# Reading a nanobody interface with Superinfection exclusion protein

The target is Superinfection exclusion protein: MSALQVWWIPQVPMKAFTVPVASIEEAKKILTVLAAYDLFQYENNVKPDYCNAGGLSEYVDDAGEGEPGWVDWYDEEGRDIDDLMREEA

The starting nanobody, numbered sequentially rather than by an antibody scheme, is: EVQLVESGGGLVQPGGSLTLSCAASGFTRSDLTMAWYRQAPGKKRELVAGIYHANYRDYMDSVKGRFTISRDNAKNSVYLQMNSLRAEDTAVYYCATEVEEEFGDEDVWGQGTLVTVSS

Here is the predicted structure of the unmutated complex.
Amino acid sequence: MSALQVWWIPQVPMKAFTVPVASIEEAKKILTVLAAYDLFQYENNVKPDYCNAGGLSEYVDDAGEGEPGWVDWYDEEGRDIDDLMREEA
Amino acid sequence: EVQLVESGGGLVQPGGSLTLSCAASGFTRSDLTMAWYRQAPGKKRELVAGIYHANYRDYMDSVKGRFTISRDNAKNSVYLQMNSLRAEDTAVYYCATEVEEEFGDEDVWGQGTLVTVSS
């Protein structure tokens, strides 16, 4: 079973903050919390206006050119985590 | 030590294409976050496209389907292919990354390259 990891960038182009997760449902929750916390901080003057980004990645044996690595996660129908979260909102 | 040099800007007609390049020097990392921002006169600088963790490619809504970001690790370069250009794409385009420093991470920005879309 491939390892799963949420990644989050509070302000592009910062390096990603990563969180290992055990399931897609856990990933959805964590992504929701990270987005909400960024907004909470902005609305309470903790940080200035920002450009965030986030997603879900999986570790695979061949991430291209025969090398293992992290790639974007997609379900069996080709939807990414953002597509799934948007459809369930 | 890390420096970013943009190139490829110029004058182009609406519907035309340009390829912007951002060459990095100082070190190489295949997992670097790289982003293109743009700023038009009198407007706030805005994120155009980025290539992030696991080669995730991010685009602002108005450029989706028209712009494509890519990376060539052998050349330490990131590219922005801009097709179907419109007058509202006129701006100075900057590439940016973050680098690790002993006393905290620092953002590195290029000098900018001007793109003008005009008849």
């Amino acid at each position: 079973m491939s390892a799963l990891q949420v990644w989050w960038i509070p302000q592009v182009p910062m390096k990603a903050f990563t969180v290992p997760v055990a399931s897609i449902e856990e990933a959805k929750k964590i992504l929701t919390v990270l987005a909400a916390y960024d907004l909470f901080q902005y609305e309470n003057n903790v940080k200035p206006d920002y450009c965030n980004a986030g997603g879900l990645s999986e570790y695979v044996d061949d991430a291209g050119e025969g090398e293992p690595g992290w790639v974007d996660w997609y379900d069996e129908e080709g939807r990414d985590i953002d597509d799934l979260m948007r459809e369930e909102a | 030590e890390v420096q970013l040099v943009e190139s490829g800007g110029g004058l182009v007609q609406p519907g035309g294409s340009l390829t912007l390049s951002c060459a990095a020097s100082g070190f190489t990392r295949s997992d670097l976050t790289m982003a293109w921002y743009r700023q038009a006169p009198g407007k706030k600088r805005e994120l155009v496209a980025g290539i992030y963790h696991a080669n995730y490619r991010d685009y602002m809504d108005s450029v989706k389907g028209r712009f494509t970001i890519s990376r060539d690790n052998a050349k330490n370069s990131v590219y922005l292919q801009m097709n179907s250009l419109r007058a509202e794409d006129t701006a100075v385009y900057y590439c940016a990354t973050e680098v690790e420093e002993e006393f905290g991470d620092e953002d590195v920005w290029g000098q900018g390259t001007l793109v003008t879309v005009s008849s």

All structures here are modelled, so read every effect on binding as a prediction rather than a measurement.

## CDR2 and CDR3 side chains

Is the A54S variant worth synthesizing if your goal is tighter binding? No, it is predicted to bind worse than the starting design, which remains the current lead. In CDR2, A54 rests against W70 and V71 on a target strand, and with serine the model finds no reliable binding pose. A hydroxyl may be a poor match for these largely nonpolar neighbours.

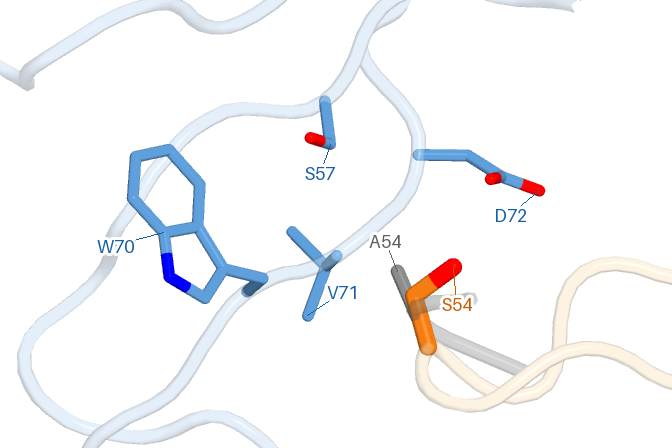
A54S is overlaid on the earlier pose near target W70 and V71, with the old side chain gray, the new one orange and target residues blue. Dashes in these pictures mark polar contacts in a single prediction; the description keeps to bonds found in a majority of the models.

Would you call E98R a gain or a loss for binding? The prediction is a loss. E98 in CDR3 lies against target M14 and hydrogen-bonds to the backbone of target K15, whereas the arginine variant cannot be placed with confidence. Arginine is longer and oppositely charged, and either difference could spoil the fit to this loop.

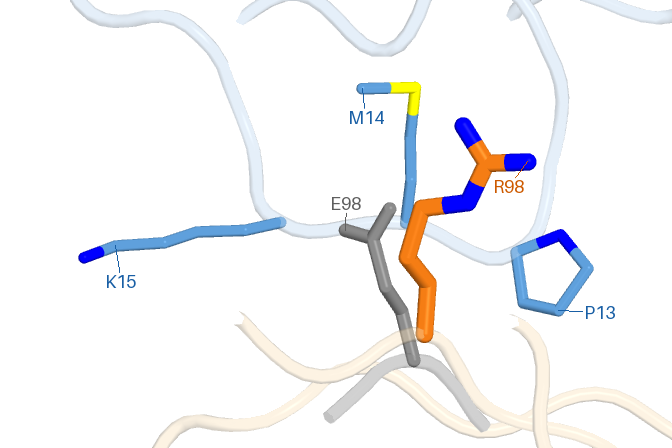
E98R is shown with target P13, M14 and K15.

True or false: compared with the current lead, Y56F changes binding very little? False; predicted binding deteriorates. Y56 in CDR2 sits against target W7 and D72, and the pose becomes uncertain with phenylalanine. Since only the hydroxyl is removed, a polar group on the ring seems useful beside the target's aspartate.

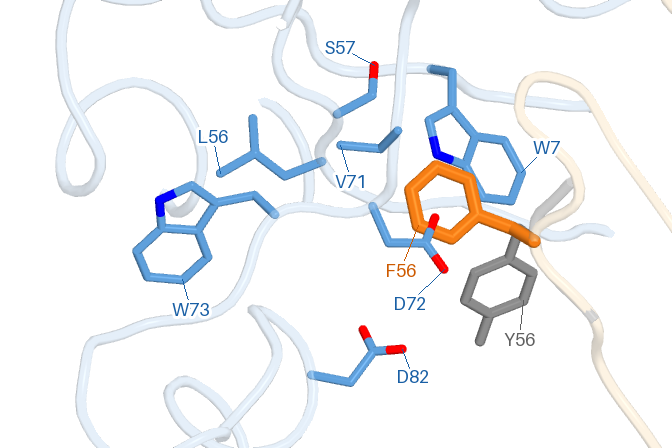
Y56F is overlaid on the earlier pose among target residues including W7 and D72.

## The periphery in CDR3 and CDR1

Would you expect D107E to destabilise the complex? No, the modelled complex is stabilised, and this variant becomes the current lead. D107 in CDR3 only grazes target P13, and glutamate brushes both Q11 and P13 of the target. It carries the same charge with a little more reach, but such faint contacts do not explain the gain.

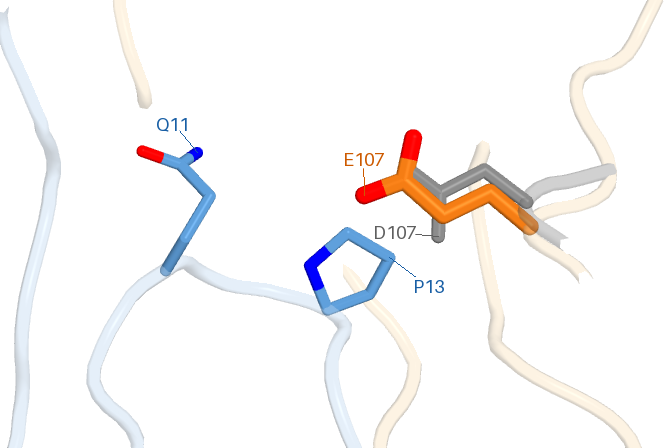
D107E is shown with target Q11 and P13.

Does R29I+D105N compromise binding relative to the current lead? No, it is a predicted improvement, and both mutations are carried forward with D107E. Position 29 in CDR1 makes no lasting contact with the target as either arginine or isoleucine. In CDR3, D105 forms a salt bridge with target K15, which asparagine gives up without a steady replacement. The contacts leave the improvement unexplained, and neither mutation can be credited alone.

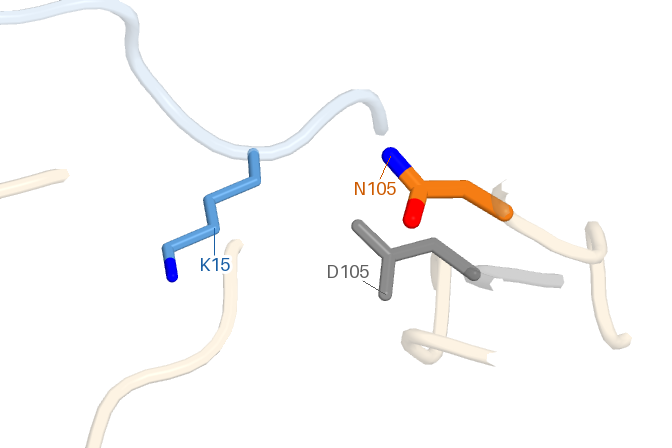
D105N is shown with target K15.

## The CDR2 tyrosines and the target's strands

Can you tell whether Y52S compromises binding? It does, severely, according to the prediction, so the current lead stands. The ring of Y52 in CDR2 nestles among target W7, I9, V12 and A53, and the serine variant has no dependable pose. Serine is probably too small and polar to cover this hydrophobic patch.

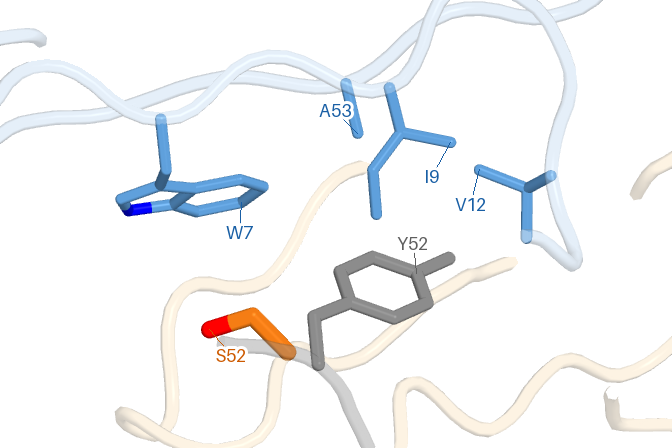
Y52S is shown with target W7, I9, V12 and A53.

Is Y52V worth making for tighter binding? No, it is expected to bind far worse. Valine is nonpolar, like the target patch that Y52 covers, yet the model again fails to settle on a pose. Hydrophobic character alone appears insufficient, perhaps because a short, branched side chain lacks the reach and flat face of tyrosine.

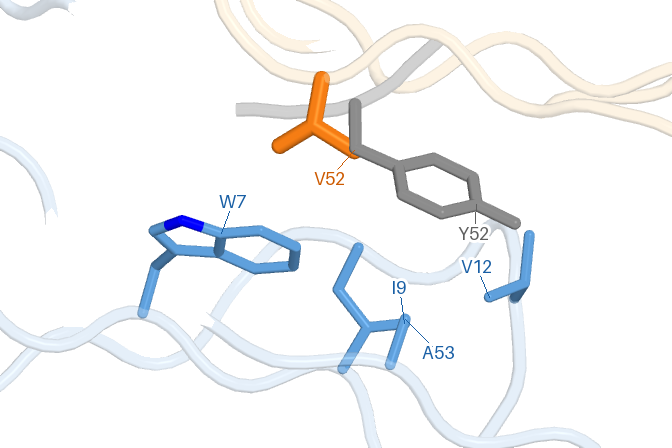
Y52V appears beside target W7, I9, V12 and A53.

In your view, is Y56P a gain or a loss? It is computed to be a large loss. Proline keeps no steady hold on the target where tyrosine meets W7 and D72. The damage also spreads along CDR2: binder Y52 loses target V12 and A53, and binder H53 loses target W7. Proline restricts the backbone, so it may distort the loop as well as remove an aromatic ring.

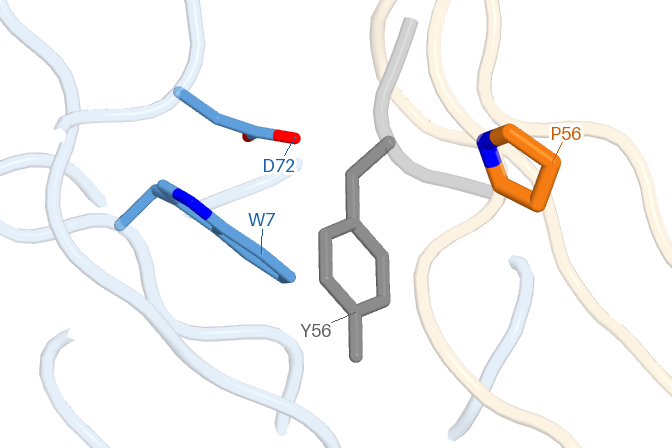
Y56P is shown with target W7 and D72.

## Around the target's V12 to A16 loop

True or false: E98W makes little difference to binding? False; modelled binding deteriorates sharply. The glutamate's contacts with target M14 and the K15 backbone give way to an uncertain pose. Tryptophan and arginine are both larger than glutamate and both lack its carboxylate, so these rounds cannot separate crowding from the loss of the acidic group.

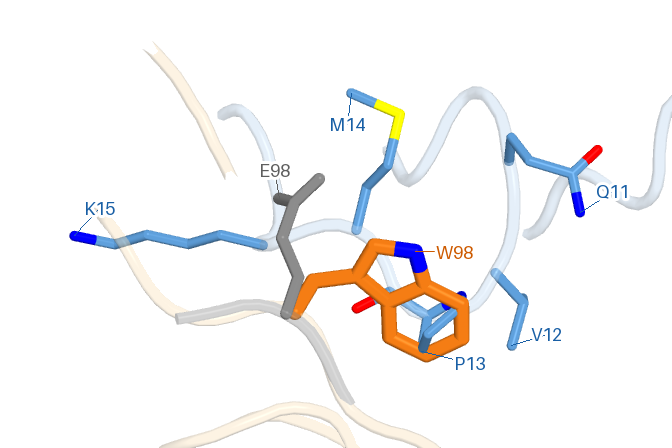
E98W is overlaid on the earlier pose beside target Q11 through K15.

Should Y52H be expected to destabilise the complex? Yes, the prediction is a much less stable complex. Histidine retains a flat ring, but no convincing pose replaces the tyrosine's packing on target W7, I9, V12 and A53. Its smaller, more polar ring probably covers that surface poorly.

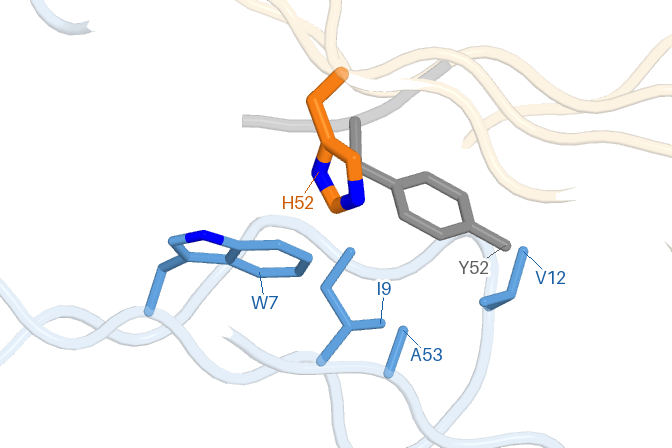
Y52H is overlaid on the earlier pose with target W7, I9, V12 and A53.

Does Y52R+A54S compromise binding relative to the current lead? Yes, predicted binding suffers greatly. The pair alters both the CDR2 tyrosine on the hydrophobic patch and the alanine against target W70 and V71, and the variant cannot be reliably positioned. A charge on that patch is plausibly costly, but A54S is already unfavourable alone in an earlier round, so the blame cannot go wholly to arginine.

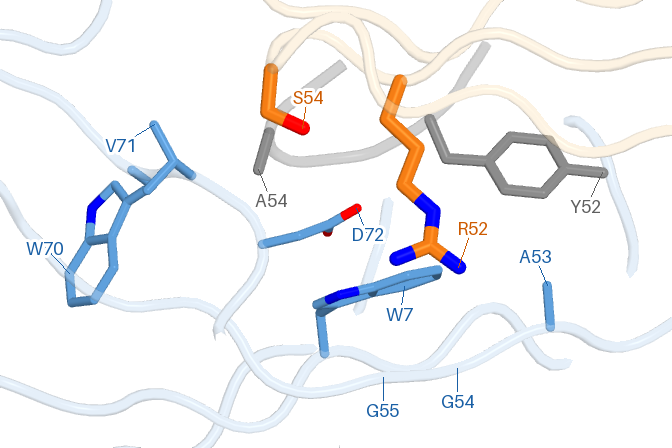
Y52R+A54S is overlaid on the earlier pose near target W7, A53, W70 and V71.

## Small side chains in CDR1 and CDR2

Can you say whether T33I compromises binding? In the model it does, badly. In the current lead, T33 in CDR1 touches target I9 and P13 and hydrogen-bonds to the backbone of target M14. With isoleucine, the pose is in doubt. This mutation keeps threonine's branching but drops its hydroxyl and adds bulk, and either change could matter so close to the target's backbone.

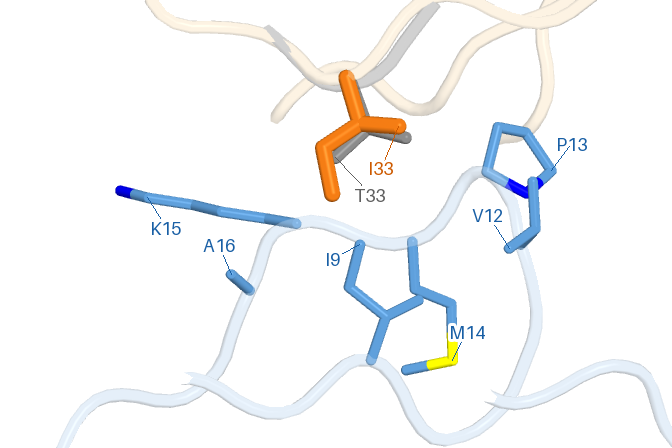
T33I is overlaid on the earlier pose near target I9, P13 and M14.

If you want tighter binding, is A54D worth synthesizing? No, its predicted binding is far worse. Aspartate puts a charge where alanine's methyl group meets target W70 and V71, and no trustworthy pose emerges. Together with A54S, this suggests a site suited to a small, nonpolar side chain.

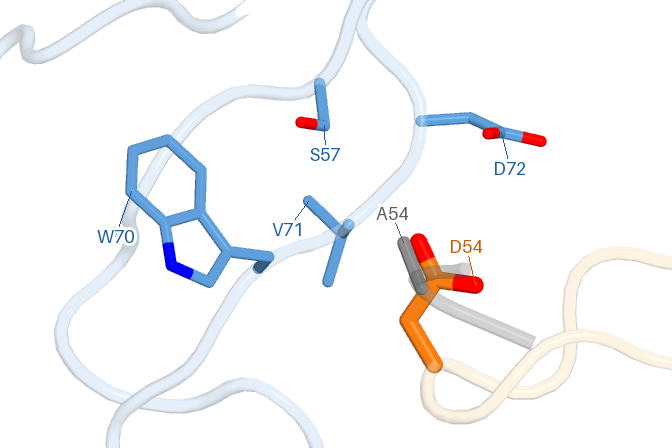
A54D is overlaid on the earlier pose with target S57, W70, V71 and D72.

Would you judge T33L a gain or a loss? The computed result is a heavy loss, leaving the current lead unchanged. Threonine fits against target I9, P13 and M14, while the leucine variant has no clear placement. Leucine branches further out than isoleucine and also fares badly, which points to their shared extra size or missing hydroxyl.

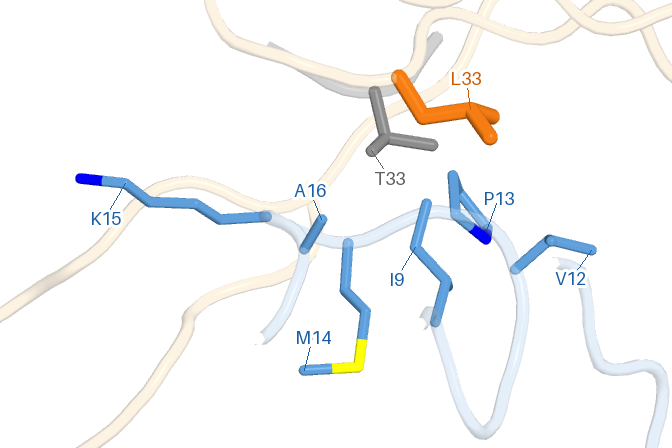
T33L is shown with target I9 and V12 through A16.

## CDR2 beside target W7 and D72

True or false: Y56D leaves binding much as it is? False; binding is predicted to fall steeply. Aspartate still touches target D72, but it brings like charges together and gives up the ring's contact with target W7. Binder H53 also loses its hydrogen bond to target S57 and its packing against target W70. Repulsion and the missing ring probably unsettle this stretch of CDR2.

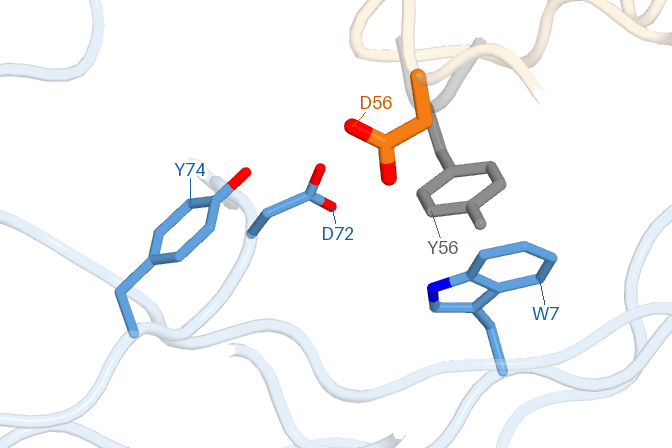
Y56D is shown with target W7, D72 and Y74.

Would you expect Y56H to destabilise the complex? No, the complex is predicted to be stabilised, and this variant becomes the current lead. Histidine preserves the packing against target W7 and D72 and adds a hydrogen bond to D72. A ring able to donate that bond plausibly suits the site, consistent with the poorer results for phenylalanine, proline and aspartate. The gain comes despite losses elsewhere: binder T33 parts from target I9, binder L47 from target C51, and binder E98 from the backbone of target K15.

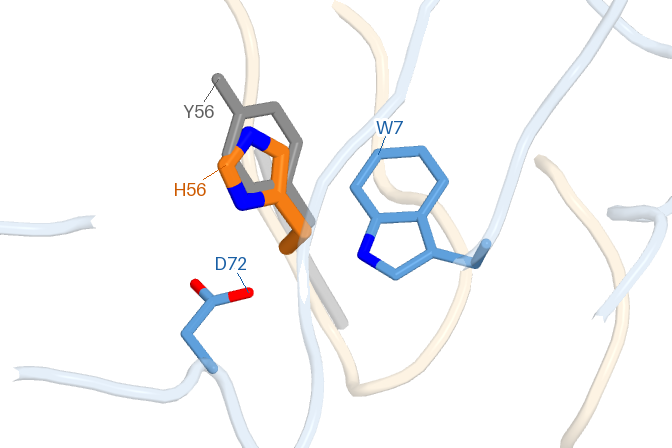
Y56H is shown with target W7 and D72.

## The whole interface

The best design overall carries R29I+Y56H+D105N+D107E. It has a confidently modelled interface and is predicted to bind far better than the start.

Its sequence is: EVQLVESGGGLVQPGGSLTLSCAASGFTISDLTMAWYRQAPGKKRELVAGIYHANHRDYMDSVKGRFTISRDNAKNSVYLQMNSLRAEDTAVYYCATEVEEEFGNEEVWGQGTLVTVSS

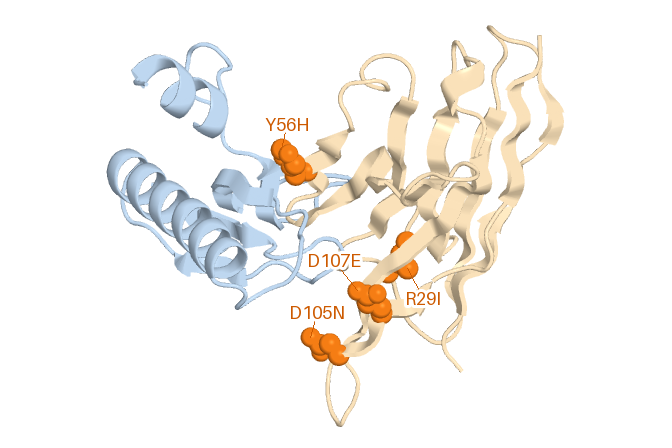
The whole complex shows the target in pale blue and the binder in pale orange, with the side chains that differ from the start as orange spheres.

The predictions favor an interface built around CDR2. Binder Y52 lays a large aromatic ring over target W7, I9, V12 and A53, while a small, nonpolar A54 meets target W70 and V71. Binder position 56 does best with a polar ring that contacts target W7 and hydrogen-bonds to D72. Binder H53, never varied here, lies against target W7, A16 and W70 and hydrogen-bonds to S57.

Along the target's loop, the models prefer a compact threonine at binder position 33, against target P13 and the M14 backbone, and glutamate at binder position 98, beside M14. The binder's framework residues Y37 and L47, also unvaried, contact target V12. At the periphery, D107E and the pair R29I+D105N are favored for reasons the contacts do not reveal.

The predictions argue against shrinking Y52, making position 54 polar or charged, enlarging T33 to isoleucine or leucine, and replacing E98 with arginine or tryptophan. At position 56, they disfavor a purely nonpolar ring and, more strongly, proline or a negative charge facing target D72.